Biochemist: The target is a response regulator from Alphaproteobacteria, possibly just one domain of it. Where is the site?

Structural biologist: In its C-terminal half, across helices, strands and loops. All structures and binding effects here are predictions; none of these binders has been made or assayed.

Biochemist: The target sequence is: MNILHLRNRRILVVEDDYLIAEDLRHDLEQAGAIVVGPVPSVDKALRLLDANPAIDAAVLDVNLNGERSFPVAERLEAKAIPFLFATGYDLEDIQAQWRHVPVVTKPLQIALVARLLEQGRPA

The starting antibody Fv is: VH: EVQLQESGTELVKPGASVKISCKASGYTSTVYQMHWVKQRPEQGLEWIGYIFPILGKIKYNEKFKVKATLTADQSSSTAYMQLNSLTSEDSAVYFCKRIEMTVRYTEYWGQGTTLTVSS VL: DIELTQSPSSLSASLGGKVTITCKASQDIRNALGWYQHKPGKGPRLLIHYANKLQPGIPSRFRGSGSGRDYSFSISNLEGGDIATYYCLQYSRGETFGGGTKLEIK

Co-folded model of the target and the binder:
């Protein structure tokens, strides 16, 4: 039995596709998470991060309407907030700068997302 | 602080197989990649491949794809590399390298396992 | 596969001096390059990742720079403890080590 560590975790979701974002929000909520967002852009994500000091983790689409989500990733790294990238294809740029961050193909499996976001937590 | 302890020195005969272990201790997570590296004095360092257990992903340097098999036992925090059909070319020091998949890039290295393949 | 040409293969320098090591990739690796220090009997030690990002606890006298295919690593104010072999590593596509540079200090 996998124990999902998302109960009462505040999870930022950054995804520009409405249907994908809503499916992910639903799945995360079914796993007990409190979803912050979803938001479709870098600018909105940065504003949420600045306004919400209680964000525990994040799921980032790599591309947001033609814009890379890297500025959000940089802010998350600076705040020591664990995150992962969700993508539809292989991304060499991700491996170069973010090799230590999990990259998962869509569609996302929530049990896997939960385990990937459990970085460094004591057992 | 994570520490990696590799299995000790091995002396084996040509044609045999050997399984080298790399055990992690200290504060550890399940979200990591374990890499393996071969060192010969005149060849420097060669990357063999990695295993990312939580994703079930294994990647090999093409040169080692047939020679090496990477596995991991998450319950014992131990990664393994099996080397098959040993020849003198396999005599080397083998290192494990653990990359923690966290927001801060962190890696740890084992002390090395010396393998000698001798008739 | 991506090849790394590391130069020079060996260096000799004085305490307090400065050395520079270069690493040239066969193709653009977009800063996916690390620099390692390796001493006999120990595992390699990562000094710099992503071409120029210094690891925690590593003195600022170690420095990485470069982009594209051309990268440099320097050590200023050389100390006896810097005697080691240094390697570059690309991780853009698989991993490839440079040939290494053996540093001696007089």
């Amino acid at each position: 039995m996998n124990i999902l560590h998302l109960r009462n975790r505040r999870i930022l979701v950054v995804e520009d596709d409405y249907l994908i974002a809503e499916d992910l929000r639903h799945d995360l909520e079914q796993a007990g998470a409190i979803v912050v967002g979803p938001v479709p852009s870098v600018d909105k994500a940065l504003r949420l991060l600045d306004a919400n000091p209680a964000i525990d983790a994040a799921v980032l689409d790599v591309n947001l309407n033609g814009e890379r989500s890297f500025p959000v990733a940089e802010r998350l790294e600076a705040k020591a907030i664990p995150f992962l990238f969700a993508t539809g294809y292989d991304l060499e740029d991700i491996q170069a700068q973010w090799r230590h961050v999990p990259v998962v193909t869509k569609p996302l499996q929530i049990a896997l997302v939960a385990r990937l976001l459990e970085q460094g937590r004591p057992a | 602080e994570v520490q990696l302890q590799e299995s000790g020195t091995e002396l084996v005969k040509p044609g045999a197989s050997v399984k080298i272990s790399c055990k992690a201790s200290g504060y550890t997570s399940t979200v990591y990649q374990m890499h393996w590296v071969k060192q010969r004095p005149e060849q420097g360092l060669e990357w063999i491949g990695y295993i990312f257990p939580i994703l079930g992903k294994i990647k090999y340097n093409e040169k080692f794809k047939v020679k090496a098999t990477l596995t991991a036992d998450q319950s014992s925090s131990t990664a393994y590399m099996q080397l098959n059909s040993l020849t003198s070319e396999d005599s080397a020091v083998y290192f494990c390298k653990r990359i923690e998949m966290t927001v801060r890039y962190t890696e740890y290295w084992g002390q090395g396992t010396t393998l000698t393949v001798s008739s | 596969d991506i090849e790394l040409t590391q130069s020079p293969s060996s260096l000799s320098a004085s305490l307090g001096g400065k050395v520079t090591i270069t690493c040239k990739a066969s193709q653009d690796i977009r800063n996916a390059l690390g620099w390692y220090q390796h001493k006999p009997g120990k595992g390699p030690r990562l000094l710099i990742h992503y071409a120029n990002k210094l690891q925690p606890g590593i003195p600022s006298r170690f420095r990485g720079s470069g982009s594209g295919r051309d990268y440099s690593f320097s050590i200023s104010n050389l100390e006896g403890g810097d005697i080691a072999t240094y390697y570059c590593l690309q991780y853009s596509r698989g991993e490839t080590f440079g040939g290494g540079t053996k540093l001696e200090i007089k």

Numbering is sequential along each chain, and residues without a chain label are the target's. What does round one, heavy-chain Y27Q with light-chain R30Y, do?

Structural biologist: Computed binding goes down sharply. Heavy-chain Tyr27 grazes Arg121, while its replacement makes no lasting contact, nor does either residue at light-chain 30. So small a loss hardly explains the drop.

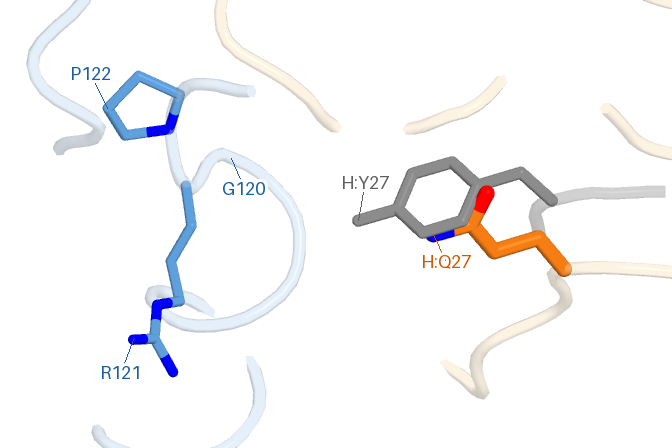
Heavy-chain Y27Q near Gly120, Arg121 and Pro122, with the old side chain gray, the new one orange and target residues blue. Each close-up shows one of several predicted models, with close polar atoms joined by dashes; the discussion ignores those that don't recur across predictions.

Biochemist: How about heavy-chain V103E with light-chain R93P?

Structural biologist: Predicted binding is much weaker, with no reliable placement of the antibody. Heavy-chain Val103 lies against Glu77, Ala80, Pro82 and Phe83, a largely nonpolar, partly acidic patch that may reject a carboxylate. Light-chain Arg93 has no stable contact, but proline could distort its loop.

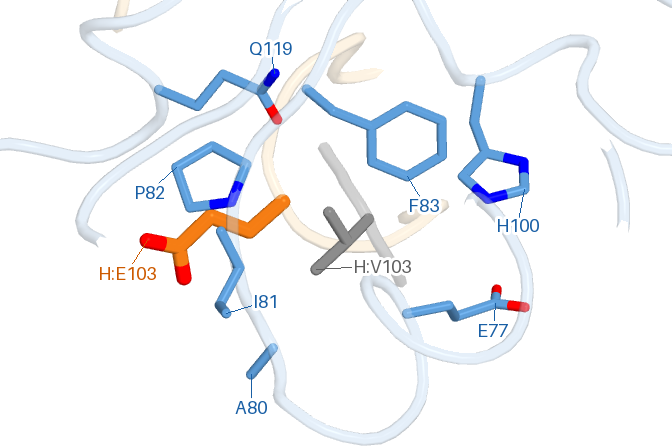
Heavy-chain V103E with Glu77, Ala80, Pro82 and Phe83.

Biochemist: And heavy-chain R104Y with light-chain Y91Q?

Structural biologist: The modelled interaction gets far weaker, and the pose is uncertain. Heavy-chain Arg104 only brushes His100, whereas light-chain Tyr91 rests on Ala96 and Arg99, so losing that ring is the likelier cause.

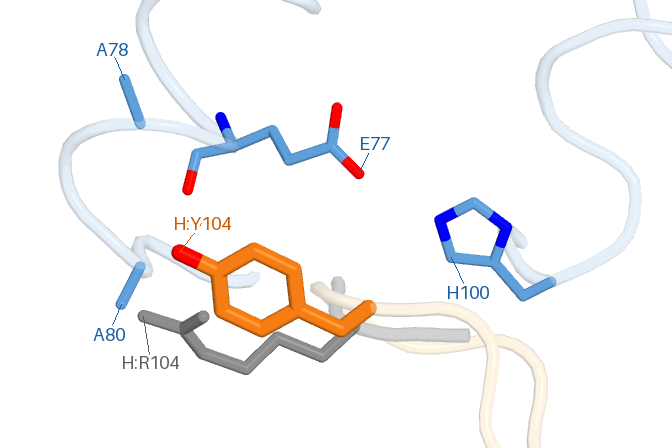
Heavy-chain R104Y with Glu77, Ala80 and His100.

Biochemist: Round four pairs heavy-chain T102N with light-chain R93K.

Structural biologist: Computed binding goes up, making this the baseline. Heavy-chain Asn102 keeps threonine's backbone hydrogen bond to His100, neither residue at light-chain 93 holds a contact, and heavy-chain Val103 loses Pro82. The contacts leave the gain unexplained.

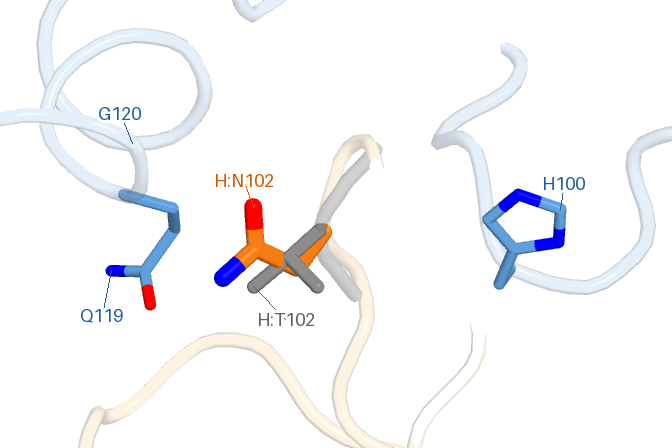
Heavy-chain T102N with His100, Gln119 and Gly120.

Biochemist: What follows from heavy-chain L55F with light-chain Y50A?

Structural biologist: The predicted effect is strongly negative, with no dependable pose. Heavy-chain Leu55 sits against Leu112, where a rigid ring may fit poorly. Light-chain Tyr50 leans on Gln97 and hydrogen-bonds to it, a bond alanine's methyl cannot make.

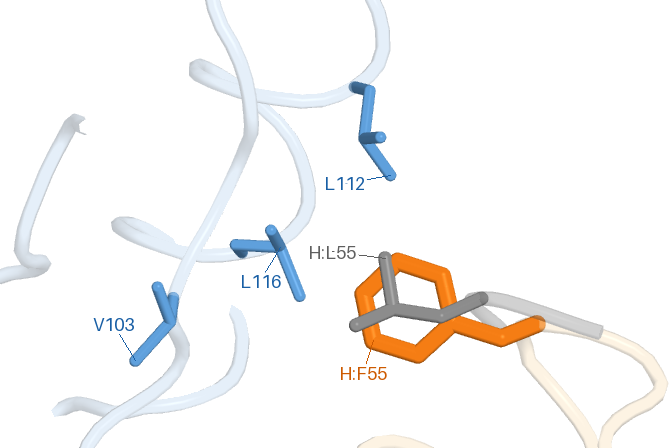
Heavy-chain L55F with Val103, Leu112 and Leu116.

Biochemist: Next come heavy-chain H35D and light-chain A32F.

Structural biologist: That variant is predicted to bind far worse and has no settled position. Heavy-chain His35 lightly touches Arg99, as light-chain Ala32 does Ala96. Aspartate might seem to suit arginine, but a partly buried charge or a crowding phenyl ring could outweigh that.

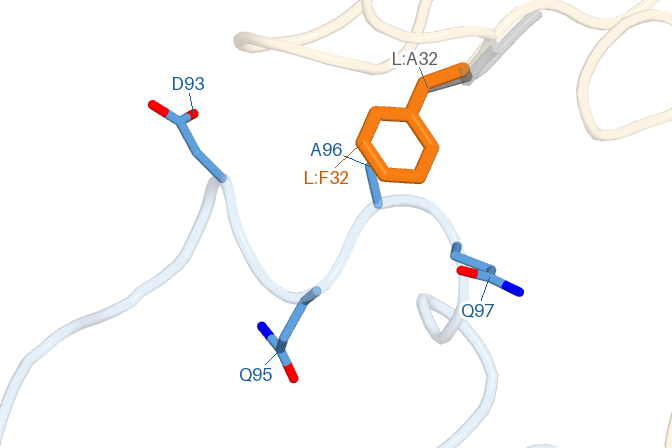
Light-chain A32F with Asp93, Gln95, Ala96 and Gln97.

Biochemist: What about heavy-chain S29Q, T30K and I54W, plus light-chain Y91D?

Structural biologist: Computed binding goes down steeply, leaving no trustworthy pose. In the baseline, heavy-chain Ser29 hydrogen-bonds to Gln119, heavy-chain Thr30 skims Arg115 and Gln119, and heavy-chain Ile54 nestles against Leu112, Arg115 and Leu116. Lysine may repel Arg115, tryptophan may be too bulky, and aspartate removes the ring covering Ala96 and Arg99.

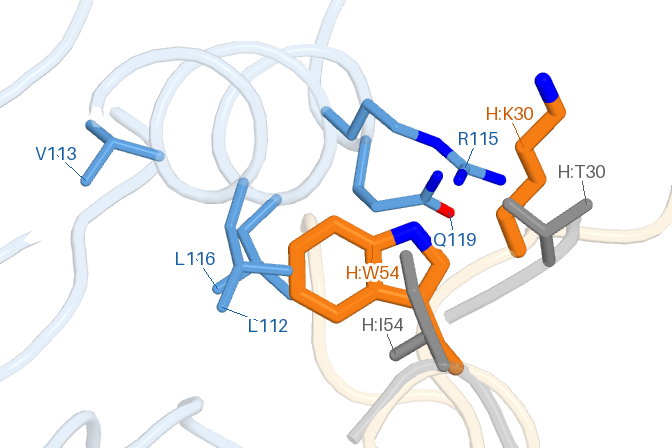
Heavy-chain I54W and T30K with Leu112, Arg115, Leu116 and Gln119.

Biochemist: Round eight has heavy-chain T106S and light-chain Y91W.

Structural biologist: Predicted binding is stronger, so both mutations join the baseline. Tyrosine lies on Ala96 and Arg99; light-chain Trp91 lies on Gln95 and Arg99 and hydrogen-bonds to the backbone of Gln95 and Ala96. Light-chain Ala32 and Tyr50 also settle against Ala96. Heavy-chain 106 has no stable contact either way, so the indole, a broad ring with a hydrogen-bond donor, is the probable contributor.

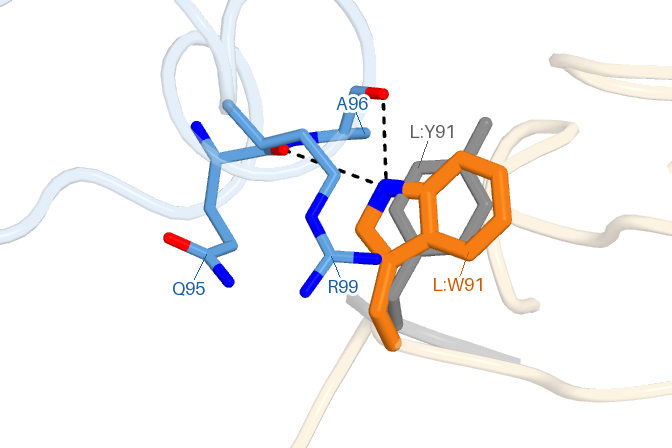
Light-chain Y91W with Gln95, Ala96 and Arg99.

Biochemist: And heavy-chain T30D, I54L and Y105Q with light-chain A32Q?

Structural biologist: The modelled interaction gets stronger, and all four carry forward. Where threonine holds no contact, heavy-chain Asp30 forms salt bridges with Arg115 and Arg121, plausibly the main benefit, though it is not isolated. Heavy-chain Leu54 and light-chain Gln32 keep their predecessors' partners, while heavy-chain Gln105 gives up tyrosine's contacts with Arg99 and His100.

Elsewhere, heavy-chain Tyr27, Ile99 and Asn102 gain Arg121, His100 and Pro82, respectively. Heavy-chain Val103 lets go of Phe83 and His100, and light-chain Tyr50 of Ala96.

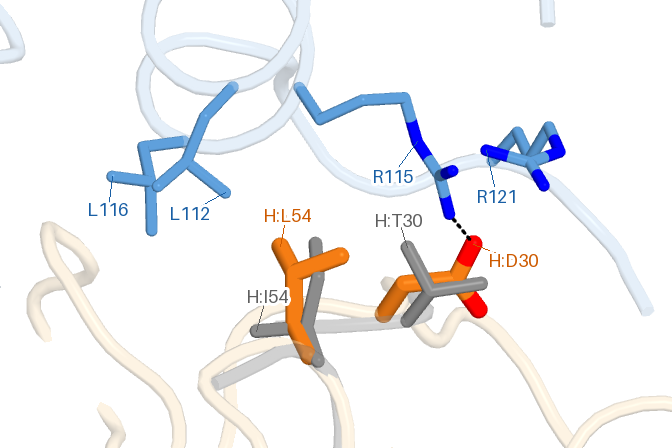
Heavy-chain I54L and T30D with Leu112, Arg115, Leu116 and Arg121.

Biochemist: Now heavy-chain L54V, L55I and S106I, with light-chain W91Y?

Structural biologist: Predicted binding is far weaker, and the placement is unresolved. The two heavy-chain leucines cover Val104, Leu112, Arg115 and Leu116, and valine and isoleucine may fill that surface less well. Heavy-chain Ser106 only grazes His100. Tyrosine may also lose the bond from light-chain Trp91 to the Ala96 backbone.

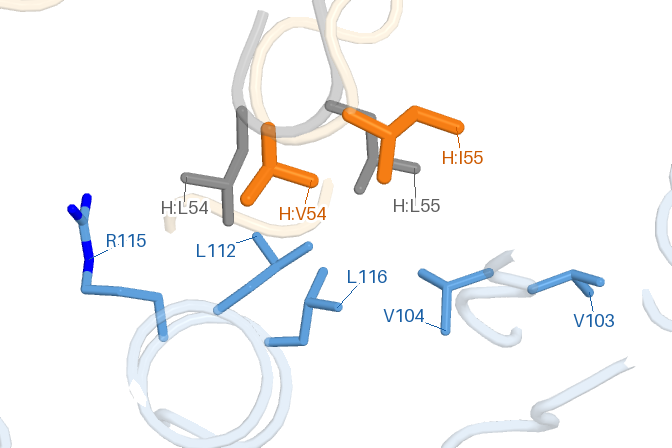
Heavy-chain L55I and L54V with Val104, Leu112, Arg115 and Leu116.

Biochemist: Take heavy-chain Y50L and N102D with light-chain L89P and W91Q.

Structural biologist: The predicted effect is heavily negative, with no convincing pose. Heavy-chain Asn102 touches Pro82 and Pro102 and hydrogen-bonds to the Phe83 and His100 backbones; aspartate lacks its side-chain donor. Heavy-chain Tyr50 and light-chain Leu89 just reach Glu92 and Arg99, respectively, but the indole goes too, so several causes are possible.

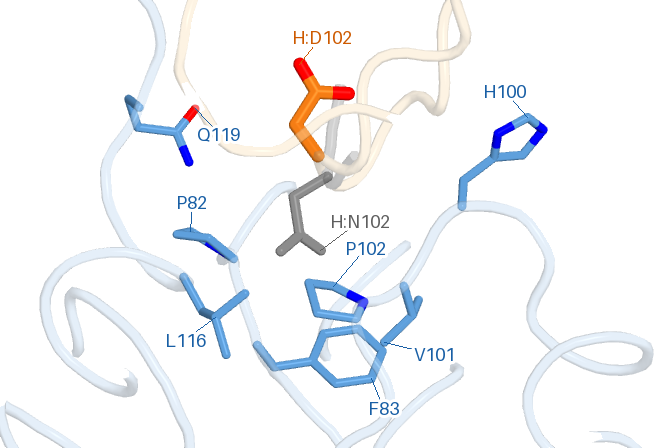
Heavy-chain N102D with Pro82, Phe83, His100 and Pro102.

Biochemist: What happens with heavy-chain D30T and light-chain W91Y?

Structural biologist: Computed binding goes down a long way, and the pose is unreliable. Reverting removes the charge that pairs with Arg115 and Arg121, along with the indole bonding to Ala96. Both old residues served in earlier baselines, so this one may have come to depend on their replacements.

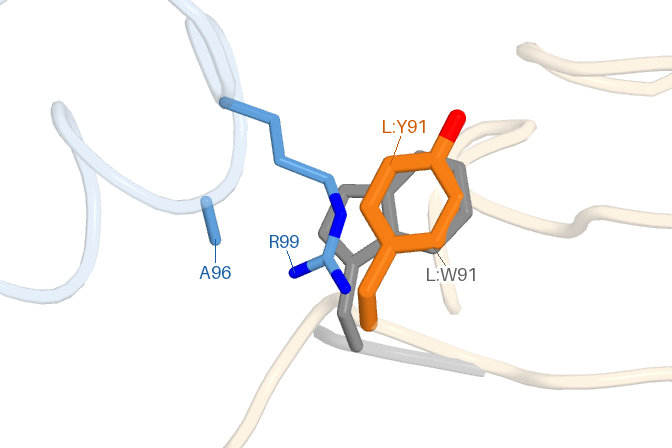
Light-chain W91Y with Ala96 and Arg99.

Biochemist: And heavy-chain F52L with L55F?

Structural biologist: The modelled interaction gets much weaker. Heavy-chain Leu52 loses phenylalanine's faint contact with Leu116, and heavy-chain Phe55 keeps Val104 and Leu112 but also drops Leu116. The antibody shifts, detaching heavy-chain Gly26 from Ala123 and heavy-chain Tyr27 from Gly120. A local change of shape seems to disturb distant contacts.

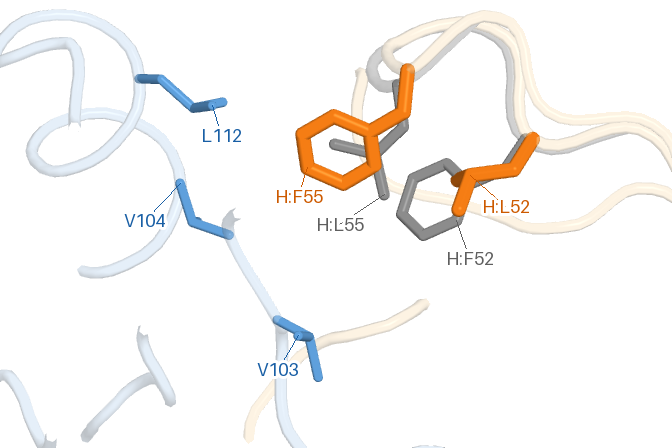
Heavy-chain L55F and F52L with Val103, Val104 and Leu112.

Biochemist: How do heavy-chain M101L and N102E fare?

Structural biologist: This pair is predicted to bind much worse, without a credible pose. Heavy-chain Met101 runs along His100, Val101 and Pro102, which branched leucine may follow less easily. Glutamate, like aspartate, puts a charge where neutral heavy-chain Asn102 meets prolines and backbone.

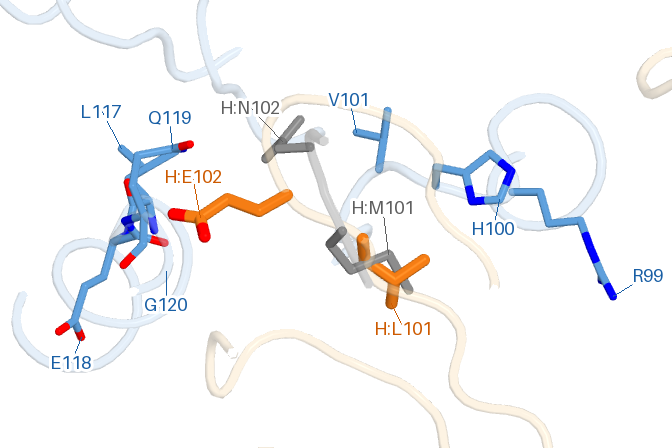
Heavy-chain N102E and M101L with Arg99, His100, Val101 and Gln119.

Biochemist: What about heavy-chain F52Y, L55Y and I99T with light-chain R30L?

Structural biologist: Predicted binding is far weaker, and the antibody docks differently. The new tyrosines leave the Leu116 patch for the region around Tyr18 and Pro38. Heavy-chain Thr99 loses isoleucine's contact with His100, and light-chain Leu30 touches Gln30 in place of arginine's salt bridge to Asp93. These new contacts apparently cannot replace the old interface.

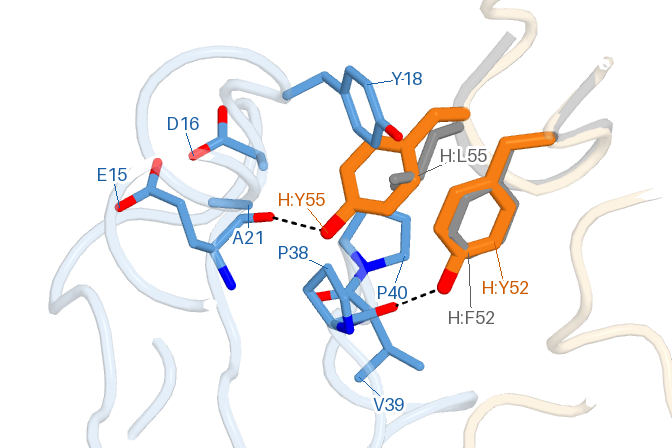
Heavy-chain L55Y and F52Y with Glu15, Tyr18, Pro38 and Val39.

Biochemist: Which design comes out best overall?

Structural biologist: The round-nine baseline, with heavy-chain T30D, I54L, T102N, Y105Q and T106S and light-chain A32Q, Y91W and R93K. It has a confidently modelled interface and is predicted to bind far better than the start.

Its sequence is: VH: EVQLQESGTELVKPGASVKISCKASGYTSDVYQMHWVKQRPEQGLEWIGYIFPLLGKIKYNEKFKVKATLTADQSSSTAYMQLNSLTSEDSAVYFCKRIEMNVRQSEYWGQGTTLTVSS VL: DIELTQSPSSLSASLGGKVTITCKASQDIRNQLGWYQHKPGKGPRLLIHYANKLQPGIPSRFRGSGSGRDYSFSISNLEGGDIATYYCLQWSKGETFGGGTKLEIK

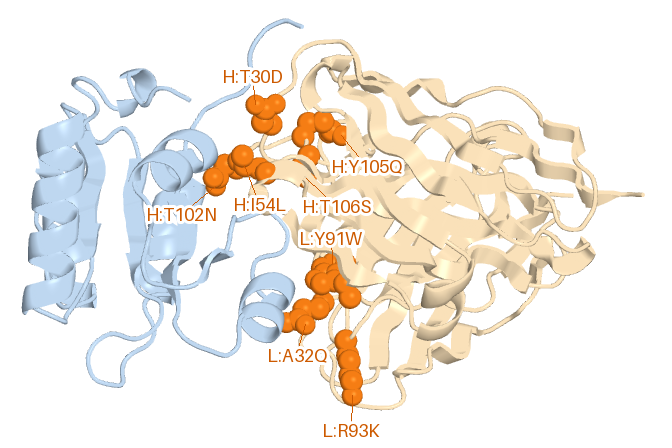
The final complex, target pale blue and binder pale orange, with side chains that differ from the start as orange spheres.

Biochemist: So what does this target want from a binder?

Structural biologist: The predictions favor leucines at heavy-chain 54 and 55 over the hydrophobic Leu112 and Leu116 patch, and an acid at heavy-chain 30 for Arg115 and Arg121. Heavy-chain Tyr27 lines the target's tail, while flexible heavy-chain Met101 and neutral heavy-chain Asn102 follow the His100 loop. Light-chain 91 suits tryptophan against Ala96 and Arg99, with light-chain Tyr50 hydrogen-bonding to nearby backbone. Salt bridges join light-chain Glu95 to Arg99, light-chain Arg30 to Asp93 and heavy-chain Lys57 to Glu92.

They argue against aromatics at heavy-chain 55, acids at heavy-chain 102 or 103, and small polar residues at light-chain 91. Because mutations always come in groups, each single-position preference remains an inference.